Mutations at the interface of a nanobody and an oxidoreductase domain

The target was a pyruvate/ketoisovalerate oxidoreductase catalytic domain-containing protein from Actinomycetota, and the binder was a nanobody. All structures and changes in binding described here were computed, not measured.

Target sequence: MVEIRFHSLGGQGAVTLINMLAQAGDLVGRKVQAFPFFGAERRGAPVMCFLRMDDKEIALRSQIYKPDFLVIMSPSLIDAAIEEGTKEGTTVLINMAEEEARSRTADLPFAVYSVDATPIALDLGMEVEGLPVVNIAFLGAVSYMTELVPLEAVTEVLREKMPPSRVEASMEAARRGFTSVVEIRKSKAASRKERKSAVS

Starting nanobody: EVQLVESGGGLVQTGDSLRLSCAASGSTSGINAMAWFRQAPGKQRELVARVFGKNYAEYADFAKVRFTISRDTAKQTVYLQMSSLRPEDTAVYYCAVFRLGNTYWGQGTQVTVSS

Backbone model:
Amino acid sequence: MVEIRFHSLGGQGAVTLINMLAQAGDLVGRKVQAFPFFGAERRGAPVMCFLRMDDKEIALRSQIYKPDFLVIMSPSLIDAAIEEGTKEGTTVLINMAEEEARSRTADLPFAVYSVDATPIALDLGMEVEGLPVVNIAFLGAVSYMTELVPLEAVTEVLREKMPPSRVEASMEAARRGFTSVVEIRKSKAASRKERKSAVS
Amino acid sequence: EVQLVESGGGLVQTGDSLRLSCAASGSTSGINAMAWFRQAPGKQRELVARVFGKNYAEYADFAKVRFTISRDTAKQTVYLQMSSLRPEDTAVYYCAVFRLGNTYWGQGTQVTVSS
């Protein structure tokens, strides 16, 4: 079983992200559990989302305190996300430019990846109520980092679920998210290079 | 640690079929994908096929028509059914497992196709 915890600001599309990841997981024939948690009942409060994926049925419904992957959709949430719980093997993905991520995470004990998802959303006109929505770029980035689902499954979900007027921009956002992930702190796997080569 | 046991390689004739098998053991929780790669003498290792989850398969162009990848999730075993084998399919075939951002490799199994 693979466990992921997501941290976002309100309006960044984290619930849509986990639901689309769940749909991509279904396409690949896996069992998926995805649910939000809105701990504080205040407007603008941070959102947590949880995803479990396995080959077997998932009966567990608790929050995830020791995730395999920790996804941080805003840099402002880094400290709070880590404080919520991690484990030694937790791999972290952060919405941050490469050089800033190297500086900001230098003292962290985790494997760290970054994706600069905000410019991707802005370039492709992905906004709701004037705020950039990074969820689709993160859908691609999570596909790359976790290997839970291939980018092709992600783009199939987008083709099926997005309105015709937005589908091409959404697929491009996911593709850019996938190809823009940077390894900040070295992982043991050489597979990152091989997956990028297989996609291109 | 993930341990991979490959089997099913050998010497066959042009036009024959062969089924490769690879069983994963050890820390198999969190396996996301399983794959077959091959390496011919003097060439780079190349993807043959990969399966994500239960049955979502991707194939190299040379493999799309003649090869079928499948996975048994209960046994954590990946299969490659190879049909209409040609001399150019001669290579060492490697099993690969993708788990929690890491790639694990088998020792390889030789497939030799004579004319």

Residues are numbered sequentially along each chain, without an antibody numbering scheme. The target's site included a largely nonpolar patch of Val28, Val149, Pro150 and Ala153, which lay against the nanobody's CDR2 loop. CDR1 reached the target's Met1, Arg30 and the loop from Thr146 to Leu148, while CDR3 met its Val2, Asp68 and Glu147.

1. The mutation G101E placed an acidic side chain in CDR3, where Gly101 had only grazed the target's Phe69, Met145 and Arg192. Predicted binding was weaker than for the starting design, which was retained. Glu101 packed against the target's Phe69 and Thr91, but the nanobody shifted, suggesting that a long, charged side chain fitted poorly there.

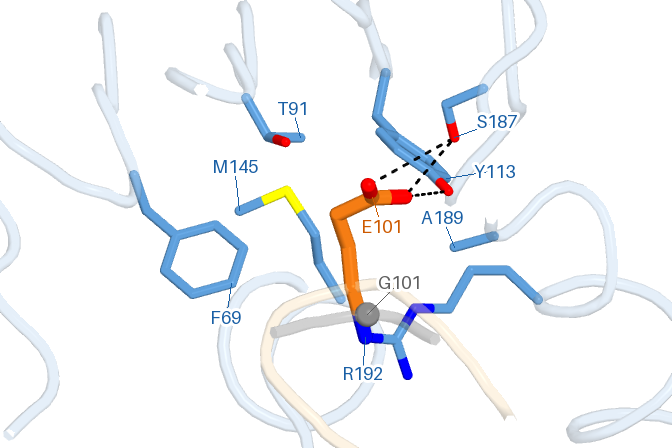
G101E is shown near the target's Phe69, Thr91 and Met145, with the old side chain gray, the new one orange and target residues blue. The close-ups each come from a single predicted structure, whose polar contacts are dashed; the text goes by what most predictions agree on, which may be fewer bonds.

2. F52L/Y56N replaced two aromatic residues in CDR2. Phe52 had rested on the target's Val28, Val149 and Pro150, and Tyr56 on its Val28, Pro150 and Ala153. The variant ranked far worse and was discarded. No reliable complex emerged, probably because smaller side chains covered the nonpolar patch less well, although the effects of the two mutations could not be separated.

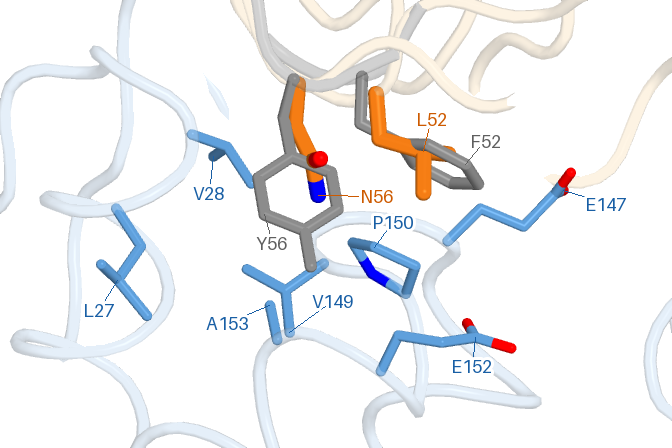
F52L/Y56N is overlaid on the earlier pose beside the target's Val28, Val149, Pro150 and Ala153.

3. L100F enlarged a CDR3 leucine that packed against the target's Val2 and Asp68. Predicted affinity fell, so leucine stayed. Phe100 found the same partners, while the nanobody's Ser29 lost its hydrogen bond to the backbone of the target's Met1. The ring may have disturbed the neighboring loop without adding useful packing.

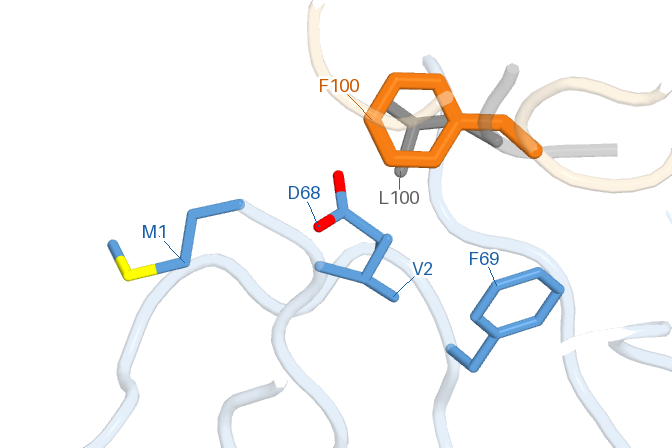
L100F is shown with the target's Met1, Val2, Asp68 and Phe69.

4. S29Q lengthened the CDR1 serine that hydrogen-bonded to the backbone of the target's Met1. The predicted effect was negative, and the mutation was dropped. Gln29 made no lasting contact with the target. Glutamine can also donate hydrogen bonds, but its longer, more flexible side chain was apparently ill suited to this one.

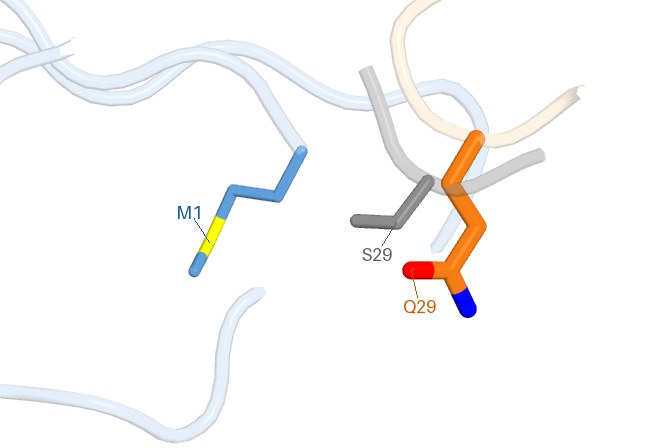
S29Q is shown beside the target's Met1.

5. K54Y/N55T altered adjacent CDR2 residues. Lys54 had formed a backbone-to-backbone hydrogen bond with the target's Val28 and packed against its Gly29, whereas Asn55 had only brushed Val28. This variant ranked worse, leaving the starting design in place. Tyr54 preserved the lysine's contacts and also packed against the target's Asp55, hydrogen-bonding to its backbone. Thr55 remained peripheral. These contacts did not explain the decline, and neither mutation alone could be blamed.

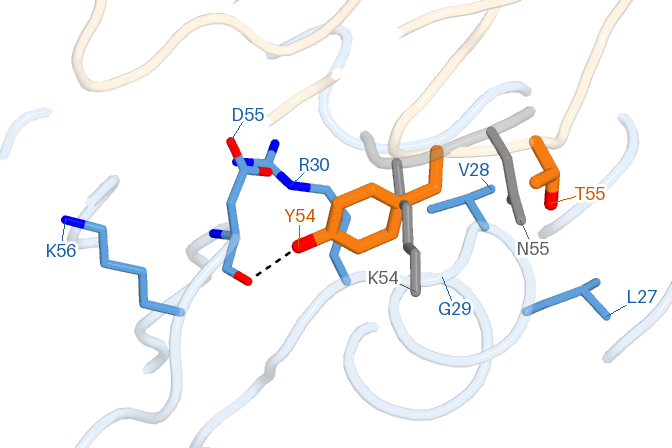
K54Y/N55T is shown with the target's Val28, Gly29 and Asp55.

6. G101T put threonine in place of the CDR3 glycine that lay loosely against the target's Phe69, Met145 and Arg192. Predicted binding was much weaker, and the variant was set aside. The nanobody had no convincing position on the target. Threonine branches close to the backbone, which may have crowded the site or strained the loop.

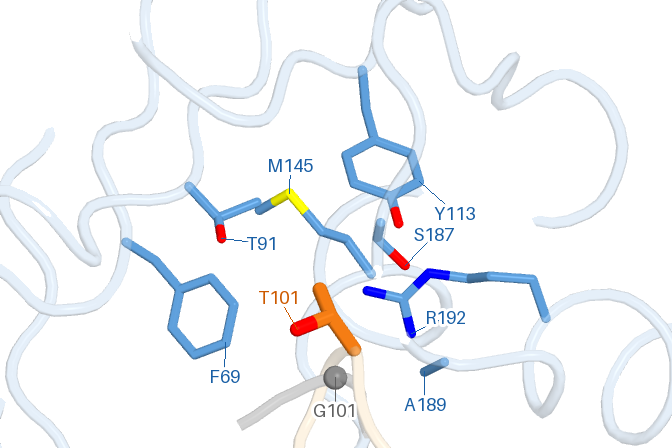
G101T is overlaid on the earlier pose near the target's Phe69, Thr91 and Met145.

7. G53N added a side chain to CDR2 at a glycine in marginal contact with the target's Val28 and Arg30. Predicted affinity fell sharply, and glycine was kept. The complex could not be modelled with confidence. Glycine may have been needed because space was tight or because the loop turned in a way that other residues resist.

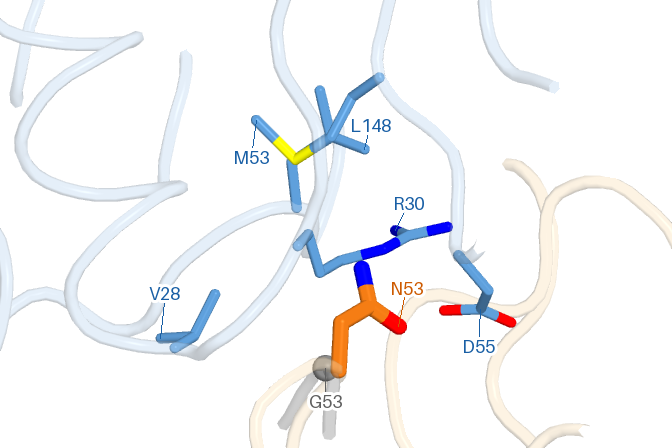
G53N is overlaid on the earlier pose near the target's Val28, Arg30 and Asp55.

8. G30S/E58L combined mutations in CDR1 and CDR2. Gly30 had scarcely reached the target's Met1 and Val2, and Glu58 had sat near the like-charged Glu152 of the target. Predicted binding was stronger, and this variant became the best design so far. Ser30 hydrogen-bonded to the backbone of the target's Met1, while the nanobody's Ser29 lost its bond there. Leu58 packed against the target's Pro150 and Glu152, and the framework's Arg71 came near the target's Arg30, another like-charge pairing. Exchanging repulsion for packing at position 58 plausibly helped, but neither mutation was tested alone.

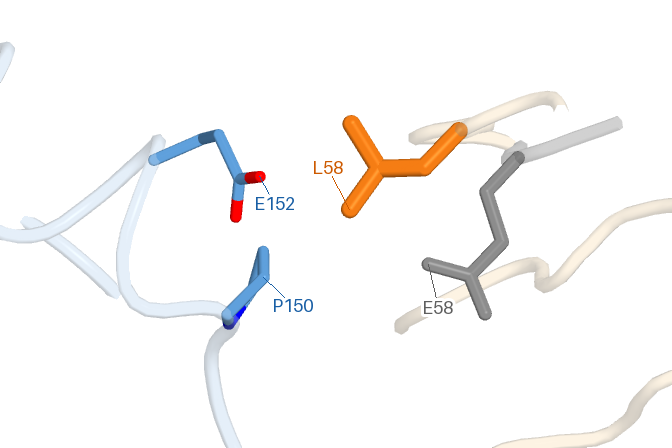
E58L is shown with the target's Pro150 and Glu152.

9. Y56S removed the CDR2 ring that now covered the target's Leu27, Val28, Pro150 and Ala153. The variant ranked far below the best design so far and was rejected. It yielded no dependable binding arrangement. Serine retained a hydroxyl group but little nonpolar surface, so the tyrosine's value probably lay in its ring, consistent with variant 2.

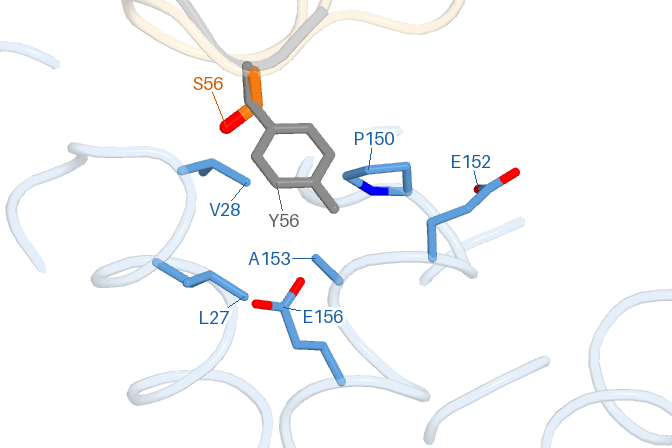
Y56S is overlaid on the earlier pose beside the target's Leu27, Val28, Pro150 and Ala153.

10. R50F replaced a CDR2 arginine that had no persistent contact with the target. The predicted effect was strongly negative, so arginine remained. No credible complex was obtained, a result the direct contacts did not explain. Arg50 may have supported the nanobody's loops or offered a favorable charge near the target's acidic Glu147.

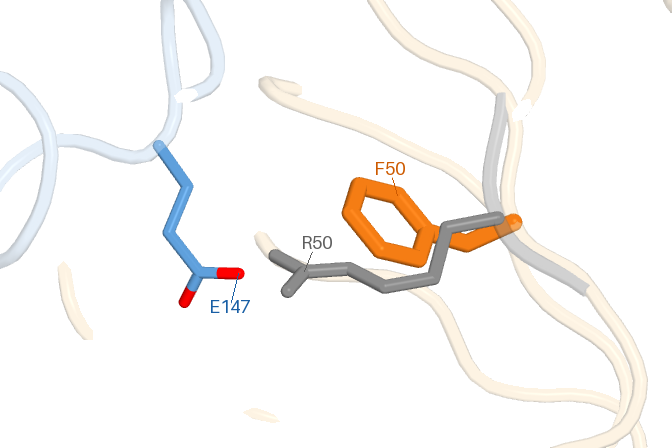
R50F is overlaid on the earlier pose near the target's Glu147.

11. G53N/L100G changed both CDR2 and CDR3. Gly53 had lightly touched the target's Val28, Arg30 and Asp55, and Leu100 had packed against its Val2 and Asp68. The pair was expected to reduce affinity greatly and was not carried forward. The nanobody's placement was again uncertain. Because G53N alone had done the same to the starting design, this variant revealed little about the cost of removing the leucine.

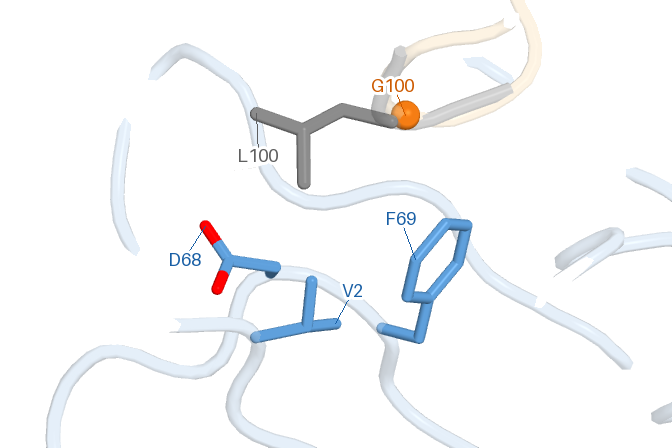
L100G is overlaid on the earlier pose with the target's Val2, Asp68 and Phe69.

12. K54L removed the charge from the CDR2 lysine that packed against the target's Gly29 and shared a backbone hydrogen bond with its Val28. Predicted affinity was essentially unchanged, and lysine was retained. Leu54 reproduced both contacts, suggesting that the charge mattered little at a position that bonded through its main chain.

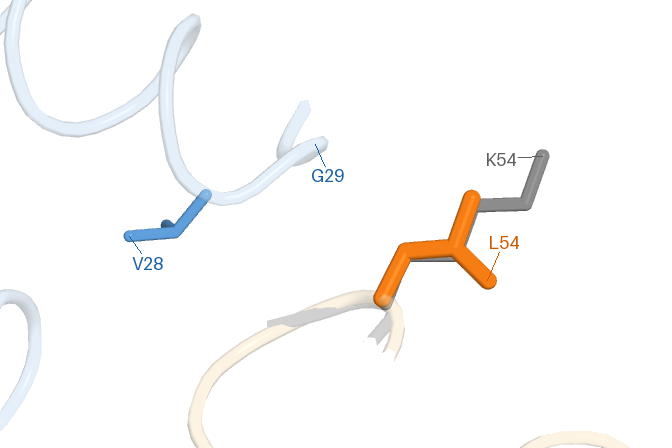
K54L is shown with the target's Val28 and Gly29.

13. G101A added a methyl group to the CDR3 glycine, which now skimmed the target's Phe69, Tyr113 and Met145. Predicted affinity rose, making this the best design so far. Ala101 packed against the target's Thr91, although the nanobody's Asn102 lost contact with the target's Ala190. Together with the earlier glutamate and threonine variants, this suggested a space that accepted a methyl group but little more. Alanine may also have made the loop less flexible.

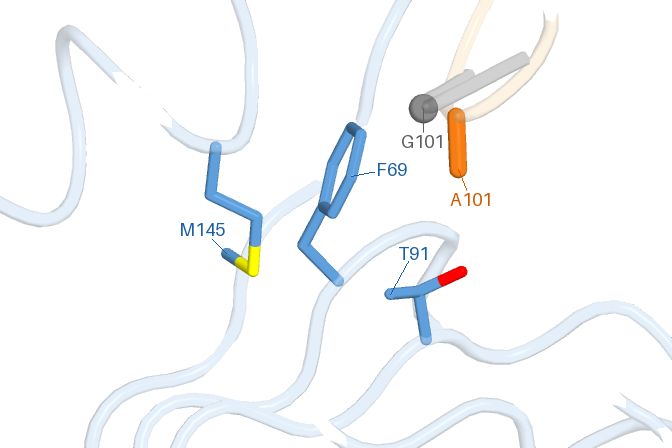
G101A is shown with the target's Phe69, Thr91 and Met145.

14. N32A shortened a CDR1 asparagine that hydrogen-bonded to the backbone of the target's Thr146 and packed against its Leu148, while its own backbone bonded to the target's Arg30. The mutation was expected to enhance affinity and joined the best design so far. Ala32 lacked those hydrogen bonds but packed against the target's Glu147 and Leu148, and the nanobody's Ala101 exchanged Thr91 for Tyr113 as its target partner. The asparagine's bonding may not have repaid the cost of removing its amide from water, or alanine may simply have fitted more closely.

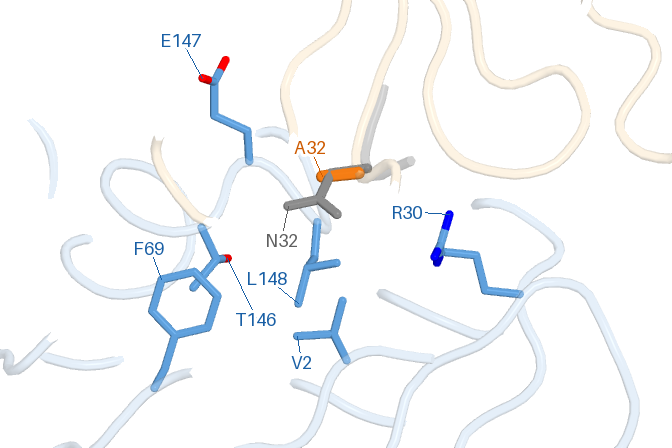
N32A is shown with the target's Arg30, Thr146, Glu147 and Leu148.

15. F52W enlarged the CDR2 ring lying on the target's Val28, Glu147, Val149 and Pro150. The variant ranked about the same, so phenylalanine stayed. Trp52 kept the nonpolar partners and hydrogen-bonded to the backbone of the target's Glu147. However, the nanobody's Lys54 lost its backbone bond to the target's Val28, and Tyr56 and Leu58 lost packing against the target's Ala153 and Pro150, respectively. Gains and losses appeared to cancel.

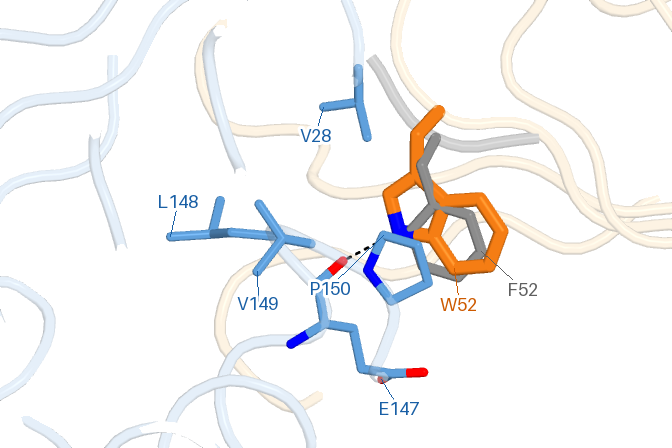
F52W is shown with the target's Val28, Glu147, Val149 and Pro150.

The best design overall was variant 14, carrying G30S/N32A/E58L/G101A. It ranked far better than the starting nanobody, and its interface was predicted with confidence.

Final nanobody: EVQLVESGGGLVQTGDSLRLSCAASGSTSSIAAMAWFRQAPGKQRELVARVFGKNYALYADFAKVRFTISRDTAKQTVYLQMSSLRPEDTAVYYCAVFRLANTYWGQGTQVTVSS

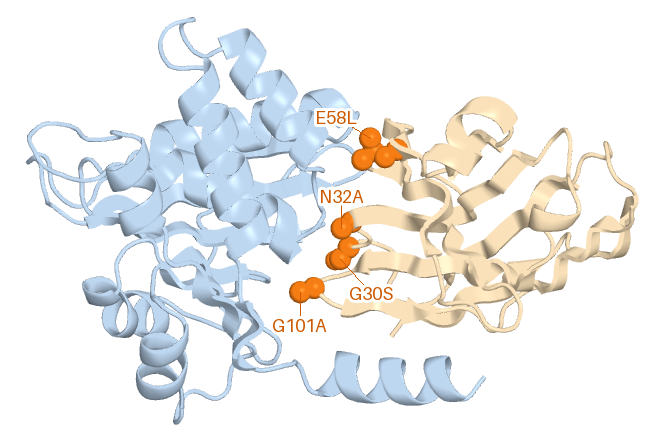
The final complex is shown with the target pale blue, the nanobody pale orange and the mutated side chains as orange spheres.

Against this target, the predictions favored aromatic rings at nanobody positions 52 and 56, covering the target's patch around Val28 and Pro150. Leucine at position 58, introduced together with Ser30, extended that cover without placing an acid beside the target's Glu152. Position 54 bonded through its backbone and accepted lysine or leucine. In the final model, the nanobody's Ser29 and Ser30 both hydrogen-bonded to the target's Met1 backbone, and its Arg71 formed a salt bridge with the target's Asp55.

Elsewhere, the predictions favored modest nonpolar side chains: alanine at position 32 against the target's Glu147 and Leu148, leucine at 100 against its Val2, Asp68 and Phe69, and alanine at 101 against its Phe69 and Tyr113. They argued against shrinking the nanobody's Tyr56, lengthening Ser29, or placing bulkier residues at 100 and 101. They also favored keeping its Gly53 and Arg50, whose replacement was costly despite little direct contact with the target.